# Fitting a nanobody to a bacterial toxin

How does one small protein hold on to an acidic helical surface and a neighbouring stretch of beta strand? Carboxylates need polar partners to replace their water, while a strand offers backbone hydrogen bonds only to a chain that lines up closely with it. That is the problem posed by this site on a toxin from Pseudomonadota.

Target sequence: MPANSLTSYWLTPAAQNDLEDIWLYTAERWSAAQADRYTDILEDTLERLLFMPEMARERREFDPPVRIHPSAEHLIIYRAVDSHLAILRILGAGQDWQAILRAADQ

Starting nanobody: QVQLQESGGGLVQAGGSLRLSCTTSGFSFRSSVVSWFRQAPGEEREFVGAISSDGGSTDYADSVKGRFTISRDNAKNTFYLQMNSLKTEDTAVYYCAKGWSSDVRYRPDFNYYWGQGTQVTVSS

Folding the sequences together gives this model.
């Protein structure tokens, strides 16, 4: 299948926790309505990545290699797995995301 | 915190109908694929059906195809299970669930958030 034929995305347990934490933080800080709007932006980015998964370069300094794409104040960490896009993490752009990802490499 | 709450269960005679509702909060419902499962006593929880975020795609277990219909109302953060032509075999606790895949058919794990469940009892 061509690279543009990815059919769907899914979030790993770590990414699920990341997104839940973002929603909860945003809702506590501002409102549930703002949390919905902000996480909609993040999830709209996931839909766009299905169309063009290779718009971000593959980062082979990580094992397994990942791709990283910004969305609002966060970074989407992902890789293609078979015909699906696995969303590995959703990390704050101001975090030491490189250290976080290196720790996950072991 | 992710919350799902079922309502609409009850006792119904075989051949009858019920409509279940699931209200949600704590996540972006508009962007989520959502599902119904059920569990009869002594059985494992089984998939009933799922609906895509925009409502354009659905998937159903073979045992309920043609009898059950899932729909959603994104403005109300609510989705539904219309159950028609009910059979005694449909007796179960019904759970609504949020998964983490964008596809109704691709379910890479069962790391769902669950409602508390609503009892449906179909008498003969």
């Amino acid at each position: 299948m061509p690279a543009n034929s990815l059919t769907s995305y899914w979030l790993t347990p770590a990414a699920q926790n990341d997104l839940e934490d973002i929603w909860l933080y945003t809702a506590e800080r501002w409102s549930a309505a703002q949390a919905d709007r902000y996480t909609d932006i993040l999830e709209d980015t996931l839909e766009r990545l299905l169309f063009m998964p290779e718009m971000a370069r593959e980062r082979r300094e990580f094992d397994p290699p990942v791709r990283i794409h910004p969305s609002a104040e966060h970074l989407i960490i992902y890789r293609a797995v078979d015909s699906h896009l696995a969303i590995l993490r959703i990390l704050g752009a101001g975090q030491d995301w490189q250290a976080i990802l290196r720790a996950a490499d072991q | 915190q992710v919350q799902l709450q079922e309502s609409g269960g009850g006792l119904v005679q075989a051949g009858g109908s019920l409509r279940l509702s699931c209200t949600t909060s704590g996540f972006s419902f508009r962007s989520s694929v959502v599902s119904w499962f059920r569990q009869a006593p002594g059985e494992e929880r089984e998939f009933v059906g799922a609906i895509s975020s925009d409502g354009g795609s659905t998937d159903y277990a073979d045992s309920v195809k043609g009898r059950f219909t899932i729909s959603r109302d994104n403005a109300k953060n609510t989705f539904y299970l219309q159950m028609n032509s009910l059979k005694t075999e449909d007796t179960a606790v019904y759970y609504c669930a949020k998964g983490w895949s964008s596809d109704v058919r691709y379910r890479p794990d069962f790391n769902y958030y669950w409602g508390q469940g609503t009892q449906v009892t179909v008498s003969s």

All structures here, and all gains, losses and unchanged results, are computed rather than measured. Numbering runs sequentially along each chain instead of following an antibody scheme. Each step changes the nanobody and is compared with the current lead, the best design up to that point. CDR1 and CDR3 are two of its binding loops.

Step 1. What happens with R30K and S31K in CDR1, plus D109S and Y112I in CDR3? Prediction: the set is very damaging. In the current lead, R30 forms a salt bridge with target D40, and S31 hydrogen-bonds to target D40 and E43, while D109 and Y112 make little or no contact. Lysines look like natural partners for these acids, yet the variant cannot be placed reliably on the toxin. Matching charge alone seems insufficient.

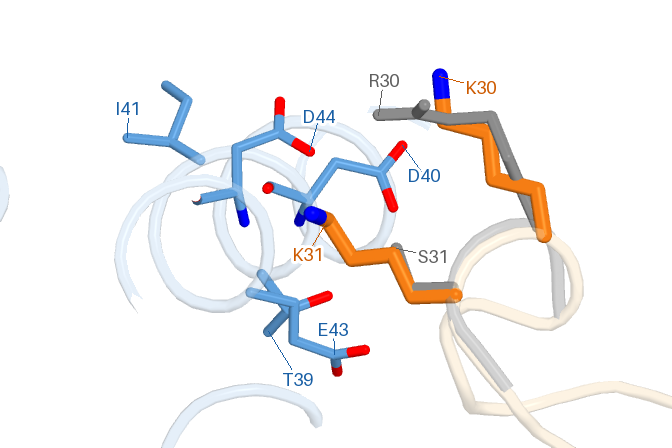
S31K and R30K overlaid on the earlier pose near target D40 and E43, with old side chains gray, new ones orange and target residues blue. Only one of the repeated predictions is pictured each time, with dashes for its possible hydrogen bonds; some don't hold up in repeat predictions, and the text doesn't count them.

Step 2. How do F27L, W100R, D103G and Y106D fare together? Prediction: they do severe damage, leaving no dependable binding arrangement. Beforehand, W100 lies against target L11 and Q16, Y106 against target W10 and H84, and D103 against target S8; F27 only grazes the toxin. Removing three aromatic side chains plausibly costs packing surface, though no single change can be blamed.

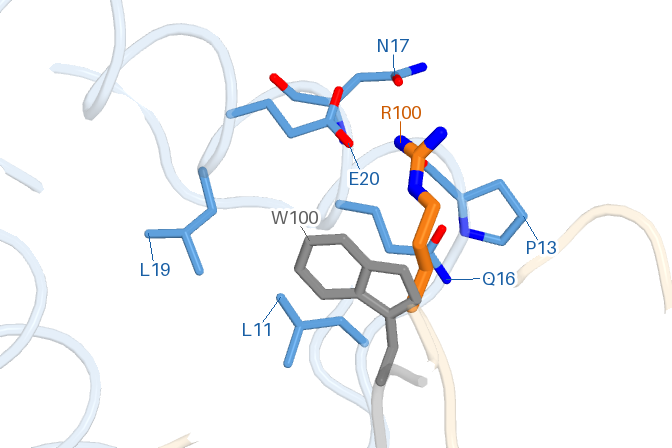
W100R overlaid on the earlier pose, with target L11, Q16 and E20.

Step 3. What about S28D, S101D, S102T and P108W? Prediction: this combination is strongly damaging. In the current lead, S28 hydrogen-bonds to target D40, S102 pairs with the backbone of target Y9, S101 skims the same strand, and P108 rests on target W10. The variant's position is uncertain. An acid beside target D40 and extra bulk along the strand are both possible causes.

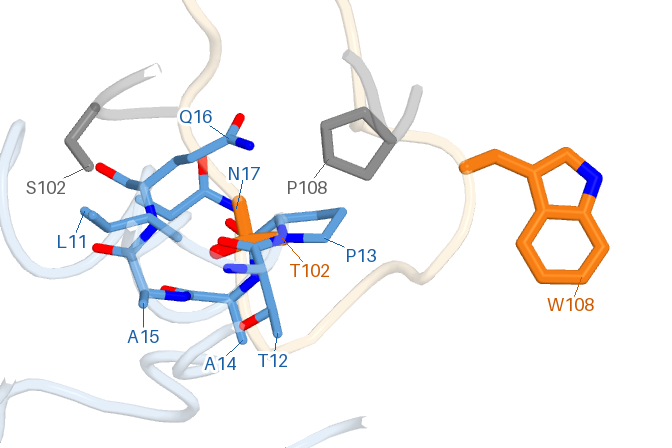
S102T and P108W overlaid on the earlier pose, with target L11 through N17.

Step 4. What does Y106M do on its own? Prediction: it is damaging. Methionine still reaches target W10 and H84, as the tyrosine does, but the nanobody's nearby P108 loses its contact with W10. A flexible chain may support this part of CDR3 less well than a flat, rigid ring.

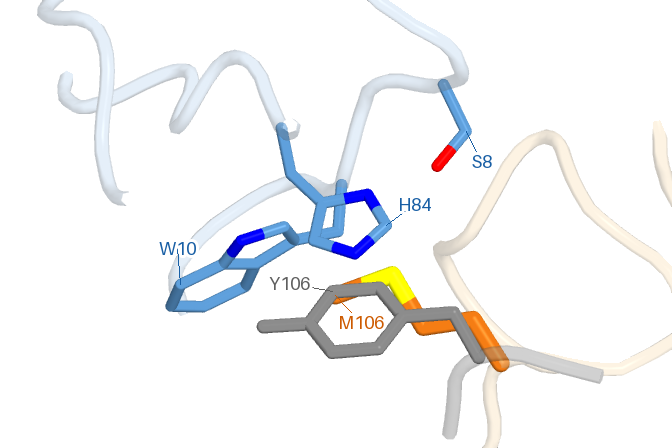
Y106M with target S8, W10 and H84.

Step 5. How does CDR3 respond to S101F? Prediction: the change is highly damaging. The serine only brushes target S8, Y9 and W10, and with phenylalanine no convincing complex emerges. Light contact need not mean spare room: a large ring may disturb the backbone pairing made by nanobody residues 100 and 102 on either side.

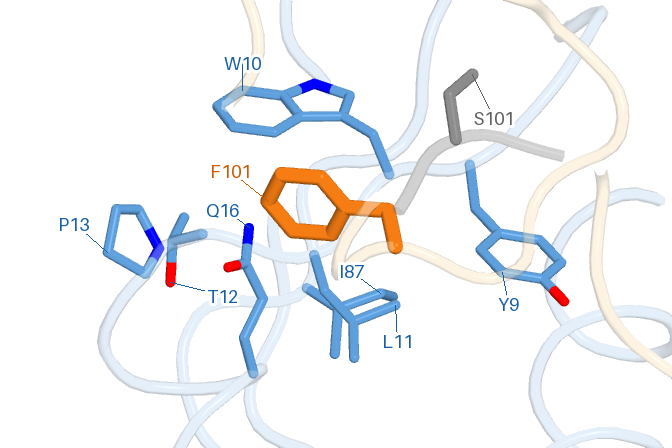
S101F overlaid on the earlier pose, with target Y9, W10 and L11.

Step 6. And S102N, one position along? Prediction: a damaging change. Like serine, asparagine hydrogen-bonds to the backbone of target Y9 and sits against that residue. It adds contact with target S8 and a hydrogen bond to target E47, and the nanobody's S101 gains a bond to the Y9 backbone. In CDR1, however, S28 loses its hydrogen bond to target D40 and R30 its packing there. Local gains may come at the expense of the other loop.

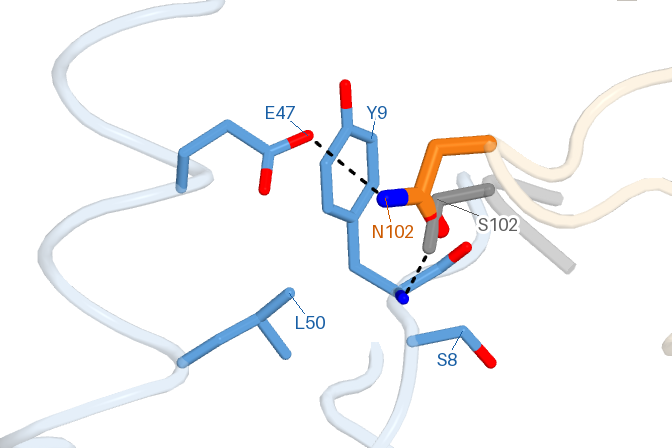
S102N with target S8, Y9, E47 and L50.

Step 7. What if the change is S102V? Prediction: valine is very damaging. Where serine fits against target Y9, the variant yields no trustworthy contacts. Valine has no hydroxyl and branches close to the backbone, so lost hydrogen bonding, crowding or both could be responsible.

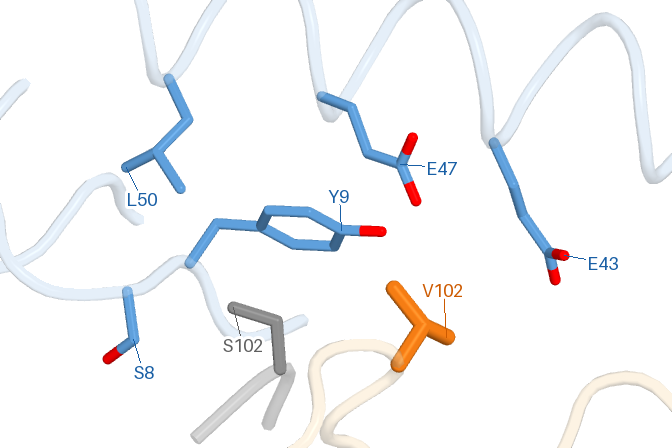
S102V with target S8, Y9, E43, E47 and L50.

Step 8. How does S102D compare with the current lead? Prediction: it is severely damaging. The pairing with target Y9 can no longer be modelled with confidence. Aspartate is about the size of asparagine, which reaches target E47 in step 6, so repulsion from that glutamate is a reasonable inference.

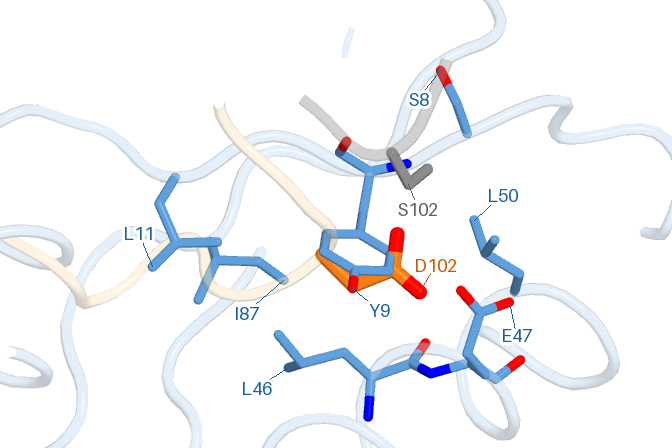
S102D overlaid on the earlier pose, with target Y9, E47 and L50.

Step 9. What follows from S28T, Y106E, N111D and Y113W? Prediction: heavy damage, with no settled placement on the toxin. The original S28, N111 and Y113 hydrogen-bond to target D40, Q16 and E20 respectively, and Y106 leans on target W10 and H84. New negative charges may suit this acidic site poorly, but their effects cannot be separated from the rest.

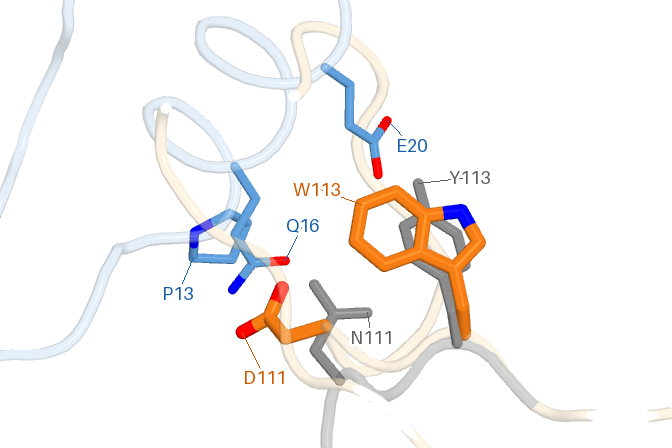
N111D and Y113W overlaid on the earlier pose, with target P13, Q16 and E20.

Step 10. What is the effect of Y106T alone? Prediction: it proves strongly damaging, and the complex becomes uncertain. Threonine keeps a hydroxyl but is probably too short to cover target W10 and H84 as tyrosine does.

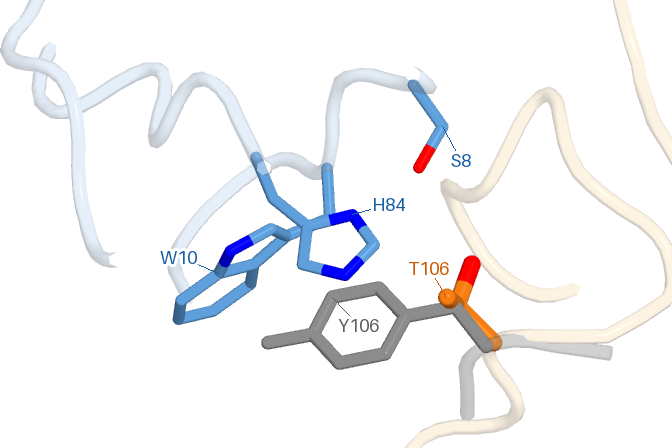
Y106T overlaid on the earlier pose, with target S8, W10 and H84.

Step 11. How about Y106L? Prediction: leucine is highly damaging too. Tyrosine's contacts with target W10 and H84 give way to an unreliable model. Since methionine does less harm, shape and reach seem to matter beyond simple greasiness.

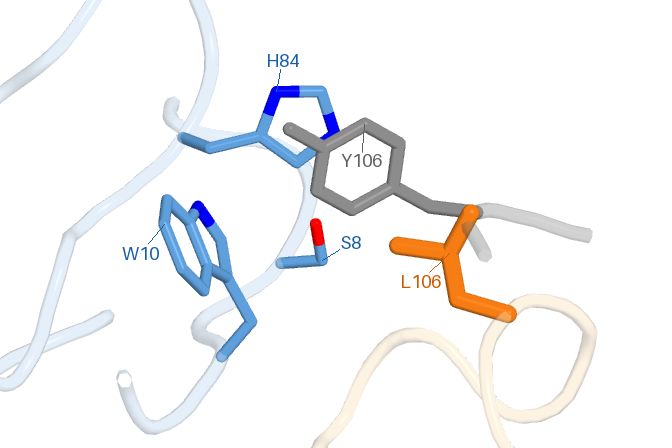
Y106L with target S8, W10 and H84.

Step 12. What does Y113F do at the end of CDR3? Prediction: this small change is very damaging. Tyrosine lies against target E20 and hydrogen-bonds to it, whereas the phenylalanine variant has no well-defined placement. Only a hydroxyl is removed, which suggests that the glutamate needs a polar partner.

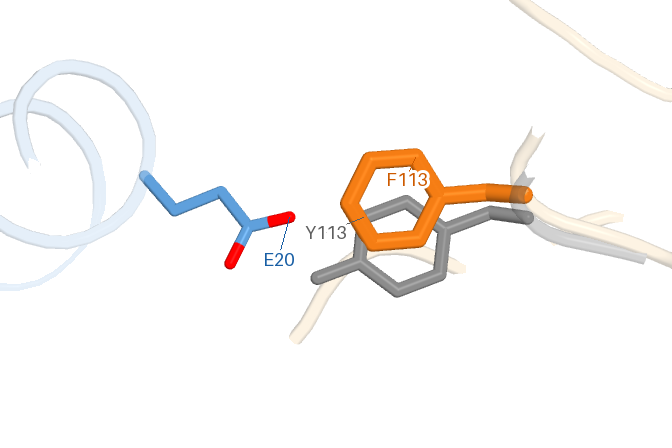
Y113F overlaid on the earlier pose, with target E20.

Step 13. What comes of D103S in CDR3? Prediction: it is advantageous, and the variant becomes the current lead. Aspartate rests against target S8, which serine hardly reaches. Meanwhile the nanobody's S101 gains a hydrogen bond to the backbone of target Y9 and contact with target W10, although Y106 loses contact with target H84 and P108 with target W10. The benefit may come from the loop settling differently, or from carrying less negative charge.

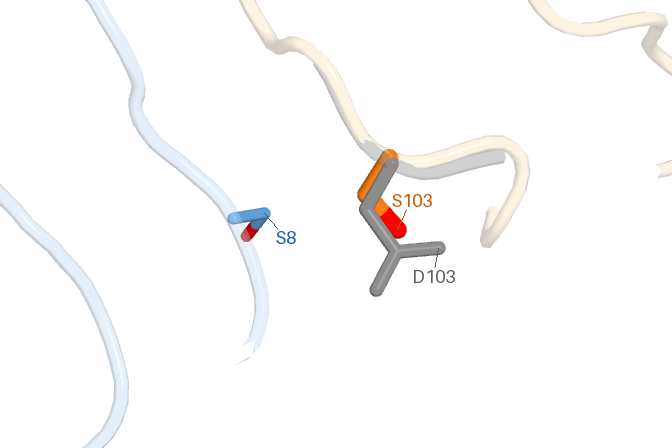
D103S with target S8.

Step 14. With S103 in place, how do F27N, S28H, S101F and S102M fare? Prediction: together they are severely damaging. In the current lead, F27 is peripheral, S28 meets target D36 and D40, and S101 and S102 bond to the backbone of target Y9. No credible complex is found for the variant. Three serines become much larger, so crowding is plausible, in keeping with S101F alone in step 5.

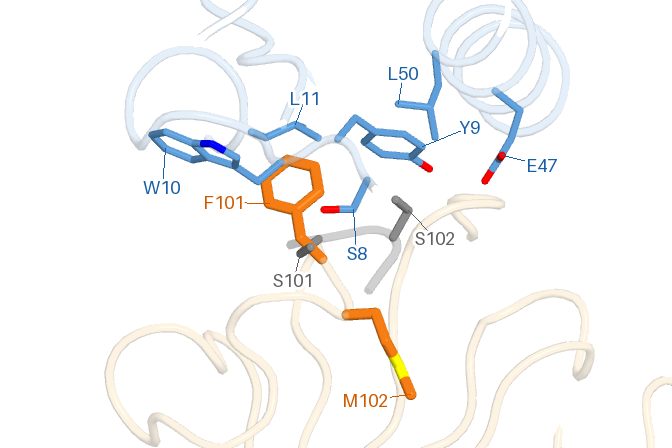
S101F and S102M overlaid on the earlier pose, with target S8 through L11.

Step 15. What about G99S, W100Y, S103D and F110D, all in CDR3? Prediction: the set is advantageous and becomes the current lead, even though it reverses step 13. Y100 keeps tryptophan's backbone pairing with target L11 and its packing against target L11, Q16 and E20, but hydrogen-bonds to E20 instead of Q16. Position 110 trades contact with target W10 for a backbone hydrogen bond to target Q16. Position 99 still makes no steady contact, and 103 still only grazes target S8. Elsewhere, framework V2 meets target E20 and Y106 settles against target W10 and H84. The nanobody gives up R30's packing on target D40, S101's bond to target Y9 and Y113's bond to target E20. Y100 may take over as the glutamate's partner, but no change is tested alone here, so the credit belongs to the group.

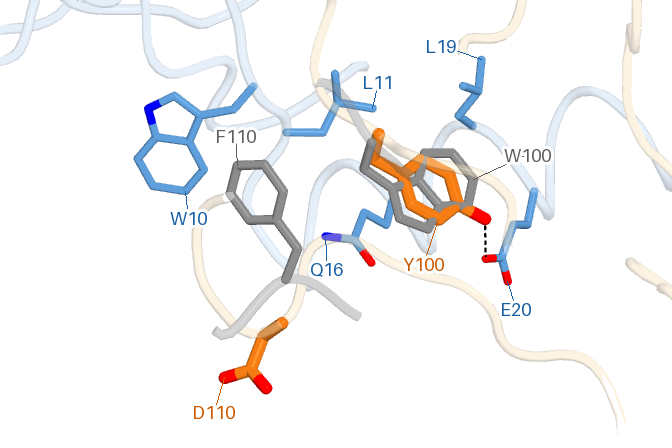
W100Y and F110D with target W10, L11, Q16, L19 and E20.

Step 16. Back in CDR1, what does S31N do? Prediction: the change is damaging and is not kept. Asparagine preserves serine's hydrogen bond to target D40 and adds contact with target E43. The contacts do not explain the loss.

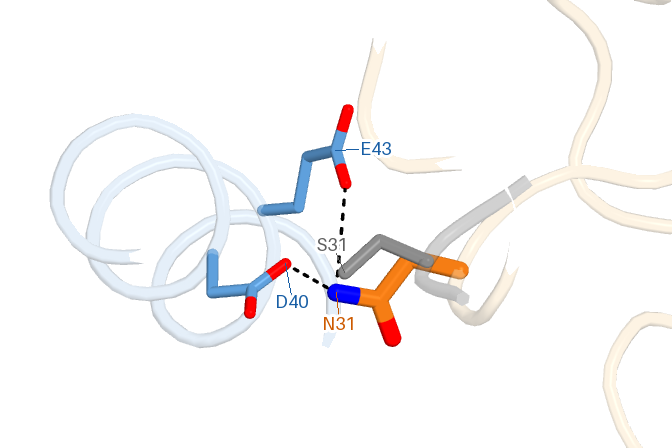
S31N with target D40 and E43.

Step 17. How do R30K, S102T, Y106F and N111T work together? Prediction: they are very damaging, so the current lead stands. Much survives: K30 keeps the salt bridge to target D40, T102 the bonds to target Y9, and F106 the packing against target W10 and H84. T111 still touches W10 but lacks asparagine's hydrogen bond to the backbone of target L11. The nanobody's S28 loses contact with target D36, while its Q1 meets target L24. These modest differences do not clearly account for so large a drop.

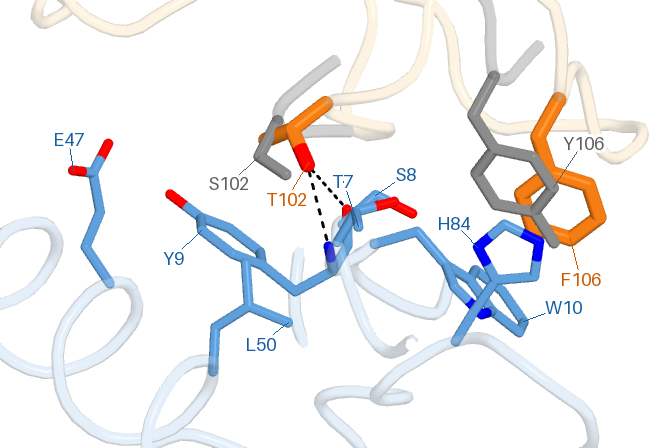
S102T and Y106F with target Y9, W10, E47 and H84.

The best design overall comes from step 15 and is predicted to be far better than the start. Because position 103 returns to aspartate, its net changes are G99S, W100Y and F110D.

Final nanobody: QVQLQESGGGLVQAGGSLRLSCTTSGFSFRSSVVSWFRQAPGEEREFVGAISSDGGSTDYADSVKGRFTISRDNAKNTFYLQMNSLKTEDTAVYYCAKSYSSDVRYRPDDNYYWGQGTQVTVSS

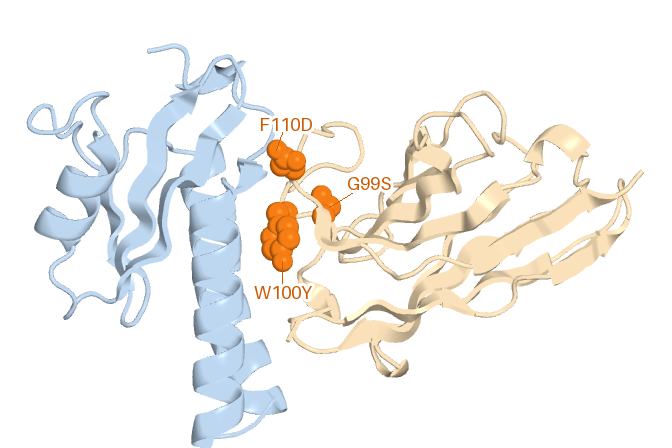
The whole final complex, with the target pale blue, the nanobody pale orange and side chains that differ from the start as orange spheres.

What does this toxin want from a binder? The predictions favor a CDR3 whose backbone pairs with target L11 and Y9 through positions 100 and 102. They favor an aromatic residue at 100, small serines at 101 and 102, and tyrosine at 106 against target W10 and H84. In the best design, P108 and N111 also flank W10, while N111 bonds to the backbone of target L11 and the backbone of D110 to target Q16. Target E20 appears to need a hydrogen-bond donor, supplied by tyrosine at 113 or 100. In CDR1, the favored arrangement is S28, R30 and S31 gathered around target D40.

The predictions argue against a bulky ring at 101, against valine, aspartate or asparagine at 102, against non-aromatic replacements at 106 and against asparagine at 31. They also counsel caution with conservative swaps, since a variant can keep most of its modelled contacts, or add new ones, and still fare worse.